Target, a DUF1795 domain-containing protein from Pseudonocardiaceae: MATTIPVPIEFSLPTGWQAAPPDEVGSPNVAFVALKPPAVNGFTSNITISGEVRPDVPLTDIADEALAKLQAEVAQMKVGKRSEHGTPENPGLTQAVRMLIVANGRQMDVAQLQVFLGMQDVRNPQQQAVLHLVLTADSDEFERVVSDFQQFIETVRPDTGAQNNNGGYR

Starting nanobody: EVQLVESGGGLVQPGGSLRLSCAASGYPVSRLITGWYRQAPGKGREFVAAILTSGKTFYADSVKGRFTISRDNSKNTVYLQMNSLRAEDTAVYYCAAAPATPNSDRYWGQGTQVTVSS

A model of the two together, with the target as the first chain:
Amino acid sequence: MATTIPVPIEFSLPTGWQAAPPDEVGSPNVAFVALKPPAVNGFTSNITISGEVRPDVPLTDIADEALAKLQAEVAQMKVGKRSEHGTPENPGLTQAVRMLIVANGRQMDVAQLQVFLGMQDVRNPQQQAVLHLVLTADSDEFERVVSDFQQFIETVRPDTGAQNNNGGYR
Amino acid sequence: EVQLVESGGGLVQPGGSLRLSCAASGYPVSRLITGWYRQAPGKGREFVAAILTSGKTFYADSVKGRFTISRDNSKNTVYLQMNSLRAEDTAVYYCAAAPATPNSDRYWGQGTQVTVSS
Repeated sequence: MATTIPVPIEFSLPTGWQAAPPDEVGSPNVAFVALKPPAVNGFTSNITISGEVRPDVPLTDIADEALAKLQAEVAQMKVGKRSEHGTPENPGLTQAVRMLIVANGRQMDVAQLQVFLGMQDVRNPQQQAVLHLVLTADSDEFERVVSDFQQFIETVRPDTGAQNNNGGYR
Repeated sequence: EVQLVESGGGLVQPGGSLRLSCAASGYPVSRLITGWYRQAPGKGREFVAAILTSGKTFYADSVKGRFTISRDNSKNTVYLQMNSLRAEDTAVYYCAAAPATPNSDRYWGQGTQVTVSS
């Protein structure tokens, strides 16, 4: 079962990253997952993409909601740097989180970089879609893969004007 | 240091109501993102509802329309009004809060038991 993103997008995966079916890797509520093997300390680095329509909601509220929901899933959580960027029409927000999670009875120390991108429909400016693009990696691996994620983020763009979208969904 | 104390749990029949309170100390609740979470026996912890510093609220799908989170800044307290309770709402309910700023810790209360039973 695939979750859809409310605006068609294009992107390219960095070298070493492989798409995986969200249902089969335990992430059924996201539209897209990419993995970077091999696992480090039992955790495989991953990139996820999801999206929602959120009219008149600032990205800071959306980021705060994400933290509140994540807190249910983790034993401990620390919020790191948060940076706002972009324009009022296409805002961006990035935040870092470090957490202890429990999987298969084992505690794992992981870090996330969460990117929220607002996309305004030019034909209906009161409609705002928000993409959630998330890197999750073991804390020992995180610094090695963060540049991959940043390259990935730079490739993400709306698919405007064309019906042929070869890079957005699978 | 932020301290959170939950209260208001108890035994209630299906269809009944309870109001939980989360009293905060050591930090103004108006500057906290505060949420309610629950954990049933043998299950993982589940998000229930949250109120942001802006005052905006959001809810898990399973409780929308039945539960209402609110905040009273003068009492430094967050509430969860739970209506139309069902057996599956039986759990220990926890409040948790954090300042909305970077480099902040998250704080948990000790929990309050809610039991929905005939």

The site runs from a target loop through a helix bearing Asp61, Asp64, Glu65, Ala68 and Gln71 into a strand that includes Met77, Lys78 and Val79. Numbering is sequential along each chain, and all mutations are the binder's. Every structure and outcome here is computed, with no experimental confirmation.

Provided p.Phe58Tyr is present, the binder's hold is predicted to loosen. Phe58, in CDR2, rests against target Glu65, Ala68 and Lys69. Tyrosine adds only a hydroxyl, but no reliable complex emerges to show why that hurts.

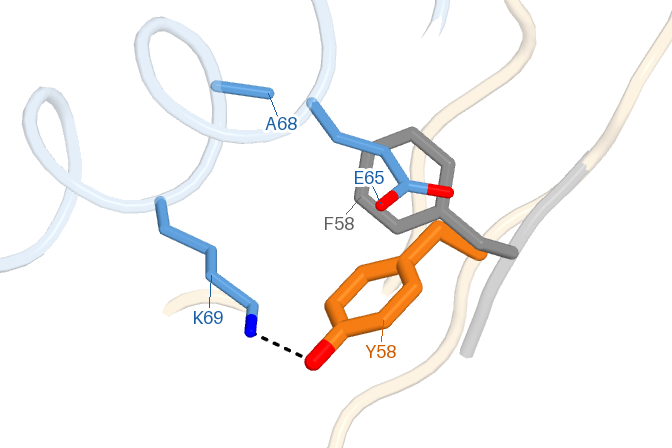
p.Phe58Tyr near target Glu65, Ala68 and Lys69, with the old side chain gray, the new one orange and the target's residues blue. In every panel, a dashed line is a polar contact in that particular model; the text follows the consensus of the predictions, so the two can differ.

The complex bearing p.Lys56Arg is predicted to be far tighter than the starting one. Lys56, in CDR2, forms a salt bridge with target Asp61. Arginine keeps it and also lies against target Val57 and Asp61, suggesting that its broad guanidinium group supplies packing as well as charge. This candidate becomes the running best.

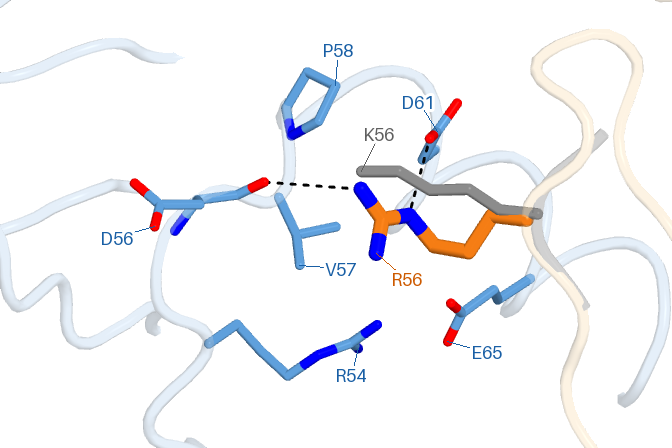
p.Lys56Arg near target Val57 and Asp61.

With p.Phe58Val, p.Ala98Val and p.Asn103Asp in place, the binder is predicted to outbind the running best. Val58 retains only target Glu65 among the ring's partners. In CDR3, Val98 newly grazes target Gln71 and Val79, while Asp103 keeps the backbone hydrogen bond to Val79 and brings negative charge near target Lys78. Binder Tyr37 and Arg106 gain hydrogen bonds around target Gln71. All three mutations carry forward, sharing the credit.

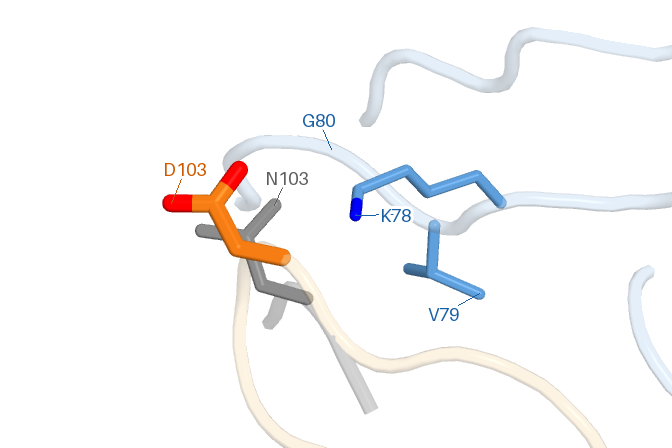
p.Asn103Asp near target Lys78, Val79 and Gly80.

Provided p.Ser54Phe, p.Ala96Ser and p.Asp103Ile are present, the predicted hold loosens sharply. Originally, binder Ser54 hydrogen-bonds to target Asp61, Ala96 skims target Gln71, and Asp103 pairs with the target strand. The new complex is too uncertain to read, though phenylalanine cannot replace the serine's hydrogen bond.

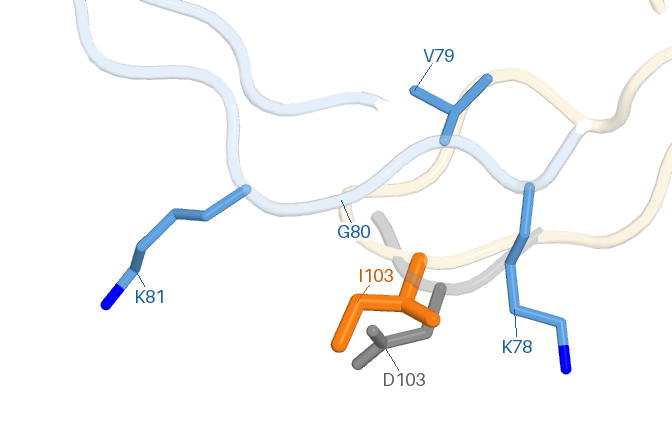
p.Asp103Ile near target Lys78, Val79 and Gly80.

The complex bearing p.Ser54Gln, p.Val58Leu and p.Pro102Ala is predicted to be looser than with the running best. Leu58 reaches target Lys69 as well as Glu65, and Ala102 settles against target Lys81, which proline only brushed. Gln54, however, loses the hydrogen bond to target Asp61, perhaps because it is too long.

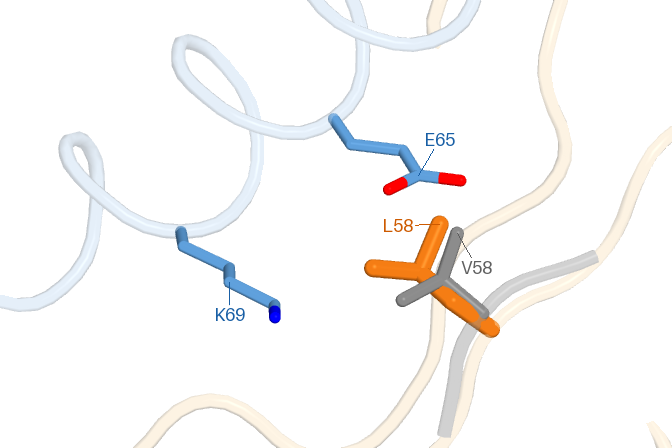
p.Val58Leu near target Glu65 and Lys69.

With p.Leu52Lys, p.Ala100Asn and p.Asp103Gln in place, the binder falls far short of the running best in predicted binding. Leu52 lies across target Asp61, Asp64 and Glu65, Ala100 has no steady partner, and Asp103 meets target Val79. Lysine might seem suited to those helix acids, but the candidate yields no dependable structure, leaving the cause open.

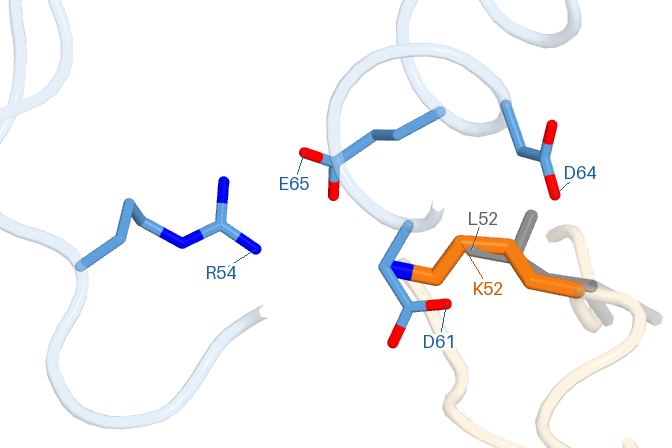
p.Leu52Lys near target Asp61, Asp64 and Glu65.

Provided p.Ala50Val, p.Thr101Ser and p.Arg106His are present, the hold is expected to stay about level. Val50 presses more closely on target Ala68 while binder Phe47 loses that contact, and Ser101, like threonine, only skims target Val79. His106 trades arginine's hydrogen bonds to the backbone of target Gln71, Val74 and Ala75 for bonds to that of Met77. These exchanges may cancel, and none is kept.

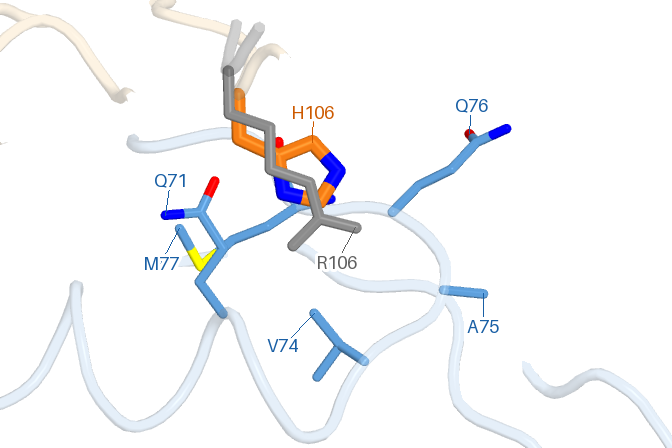
p.Arg106His near target Gln71, Val74, Ala75 and Met77.

The complex bearing p.Arg56Asn, p.Ala96Ile and p.Ala97Val is predicted to be about as tight as with the running best. Asn56 replaces the salt bridge to target Asp61 with a hydrogen bond. Ile96 packs more fully against target Gln71, which position 97 still only grazes. Binder Val98 and Pro99 gain packing, possibly offsetting the lost bridge and the lost backbone bonds to target Val79. The running best stands.

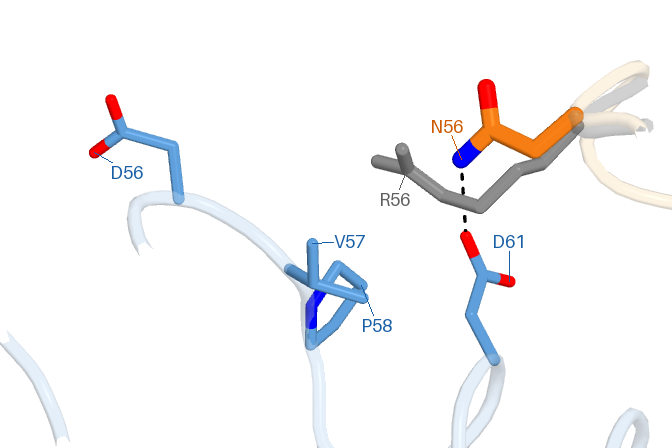
p.Arg56Asn near target Val57 and Asp61.

With p.Arg56Lys, p.Val58Lys and p.Arg106Gln in place, the binder is expected to underperform the running best. Gln106 shifts to the backbone of target Met77, much as histidine does. Lys56 keeps the salt bridge but surrenders arginine's packing, and Lys58 exchanges contact with target Glu65 for a position near the like charge of target Arg54. Both lysines are plausible liabilities.

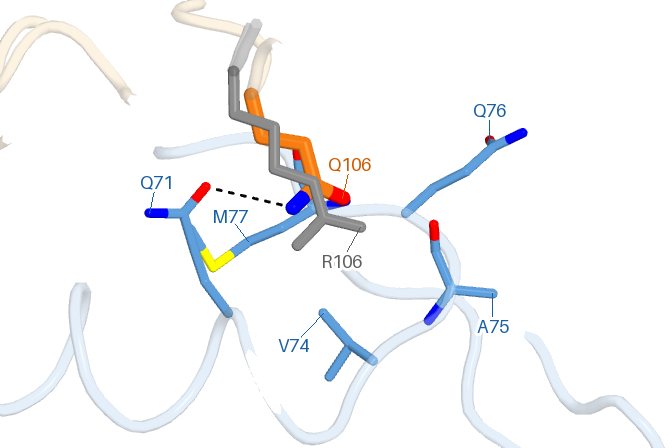
p.Arg106Gln near target Gln71, Gln76 and Met77.

Provided p.Thr53Asn, p.Val58Tyr and p.Asp105Gln are present, the modelled hold loosens greatly. Position 53 still only brushes target Asp64, and Tyr58 keeps target Glu65 while adding a hydrogen bond to target Arg54. Neutral Gln105 forfeits the salt bridge to target Lys78, a likely cost, although tyrosine at 58 also fares poorly alone.

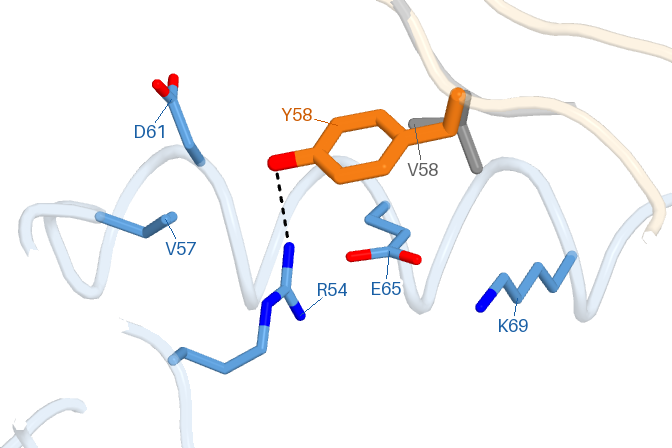
p.Val58Tyr near target Arg54 and Glu65.

The complex bearing p.Ile33Ala, p.Pro102Ile and p.Arg106Tyr is computed to be looser than with the running best. Shortening Ile33 in CDR1 removes its packing on target Asp64. Tyr106 lies against target Gln71 and Met77 without arginine's hydrogen bonds, and binder Tyr37 loses its bond to the Gln71 side chain. New packing of Ile102 on target Lys81 and Arg82 apparently cannot compensate.

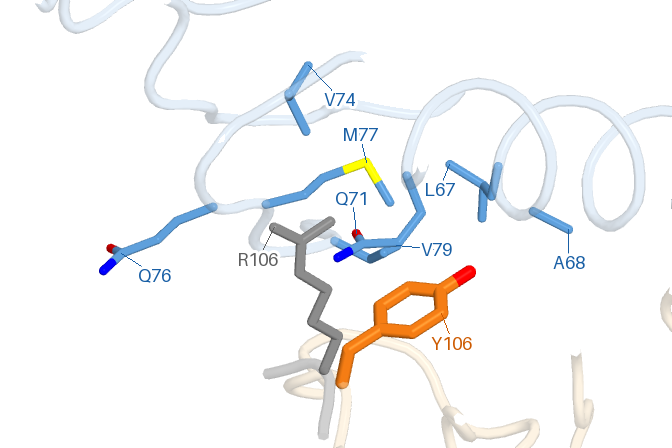
p.Arg106Tyr near target Gln71 and Met77.

With p.Thr101Val in place, the binder is predicted to roughly match the running best. Both side chains merely graze target Val79, so the hydroxyl seems dispensable. The candidate is not adopted.

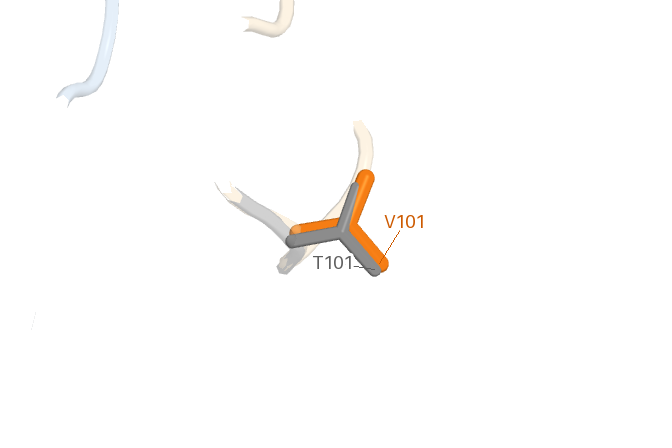
p.Thr101Val, with no target residue close enough to be drawn.

Provided p.Pro99Ala, p.Thr101Val and p.Arg106Asn are present, the predicted hold tightens. Asn106 keeps a hydrogen bond to target Gln71 and swaps arginine's backbone partners for target Met77. Ala99 now brushes target Val79 and Val101 reaches Gly80, while binder Ile33 and Pro102 gain packing. Since Val101 alone changes little, the gain probably involves Asn106, the removal of a rigid proline, or both. All three carry forward.

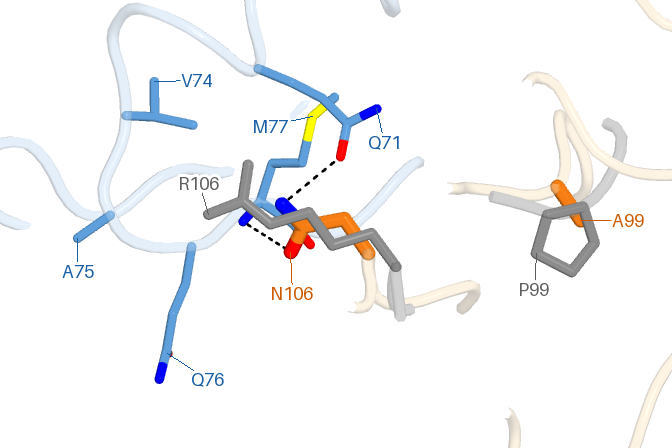
p.Arg106Asn and p.Pro99Ala, with target Gln71, Gln76 and Met77.

The complex bearing p.Thr53Leu is predicted to differ little from the running best. Leucine, like threonine, scarcely reaches target Asp64, so its bulk seems to find no use, and binder Ile33 slips off target Ala68. Thr53 stays.

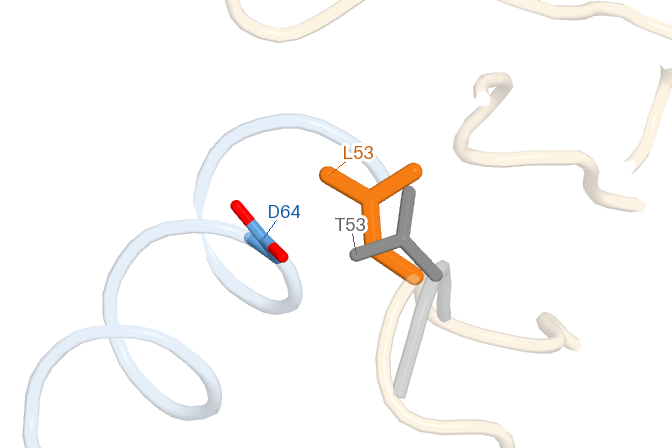
p.Thr53Leu near target Asp64.

With p.Ser54Gln, p.Val58Tyr and p.Val101Asn in place, the binder is expected to underperform the running best. Gln54 again loses the hydrogen bond to target Asp61, Tyr58 gains no partner beyond target Glu65, and Asn101 remains peripheral. Binder Ile33, Leu52 and Pro102 each shed some packing, suggesting a poorer overall fit.

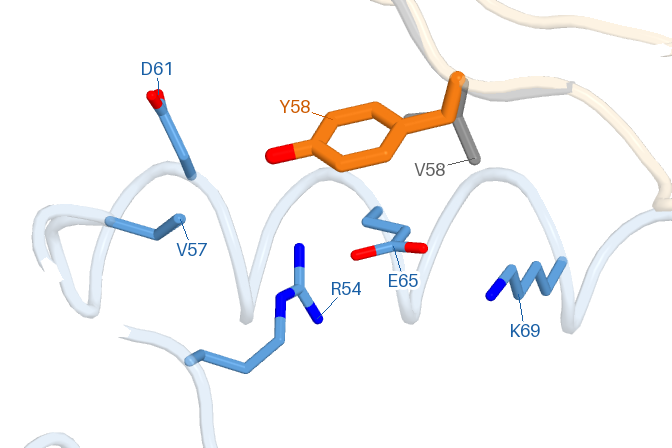
p.Val58Tyr near target Arg54 and Glu65.

Provided p.Leu52Tyr, p.Thr53Ile and p.Arg56Tyr are present, the predicted hold loosens sharply. Tyr52 keeps leucine's partners and Ile53 stays marginal, but Tyr56 gives up the salt bridge and packing at target Asp61. Binder Ile33 and Phe47 also lose target Ala68. Unlike asparagine, tyrosine at 56 makes no substitute hydrogen bond, which may contribute.

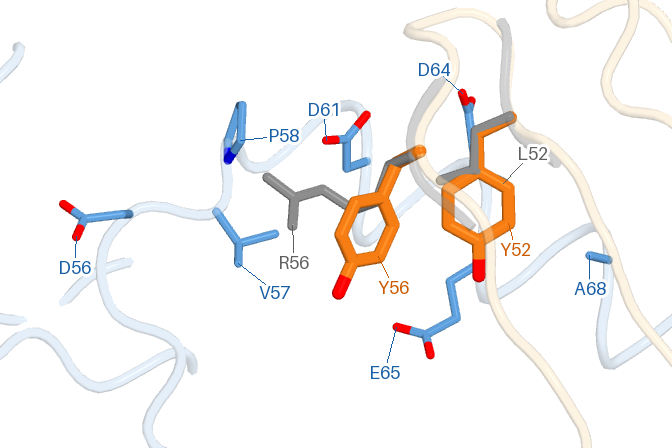
p.Leu52Tyr and p.Arg56Tyr near target Asp61, Asp64 and Glu65.

The best design overall, predicted to bind far better than the start, carries p.Lys56Arg, p.Phe58Val, p.Ala98Val, p.Pro99Ala, p.Thr101Val, p.Asn103Asp and p.Arg106Asn: EVQLVESGGGLVQPGGSLRLSCAASGYPVSRLITGWYRQAPGKGREFVAAILTSGRTVYADSVKGRFTISRDNSKNTVYLQMNSLRAEDTAVYYCAAVAAVPDSDNYWGQGTQVTVSS

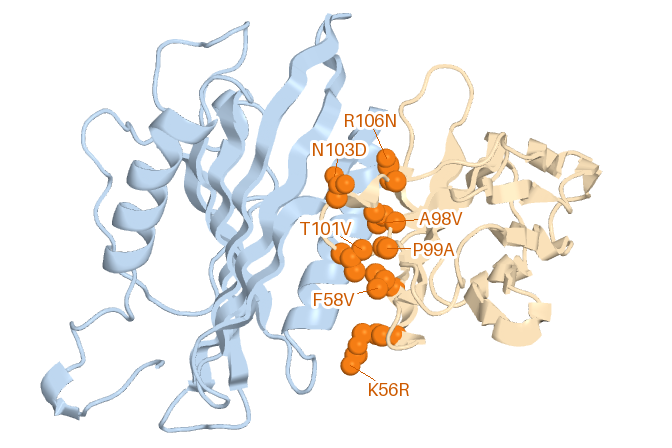
The whole final complex, with the target pale blue, the binder pale orange and side chains that differ from the start as orange spheres.

At the target helix, the predictions favor binder Arg56 and a short hydrogen-bonding Ser54 facing Asp61. Arginine is the one gain isolated by a single mutation. Around this pair, binder Ile33, Tyr37, Phe47, Leu52 and a compact Val58 cover the helix with largely nonpolar surface, and Trp108 rests on target Gln71.

At the target strand, they favor CDR3 backbone pairing with Met77 and Val79, acidic binder residues at 103 and 105 beside target Lys78, and a polar residue at 106 that hydrogen-bonds to target Gln71, with asparagine in the best design. Binder positions 53 and 101 appear tolerant. The predictions disfavor tyrosine at 58 and, less certainly because other mutations accompany them, lysine at 52 or 58, larger residues at 54, tyrosine at 56 or 106, a shortened side chain at 33, and loss of either CDR3 aspartate.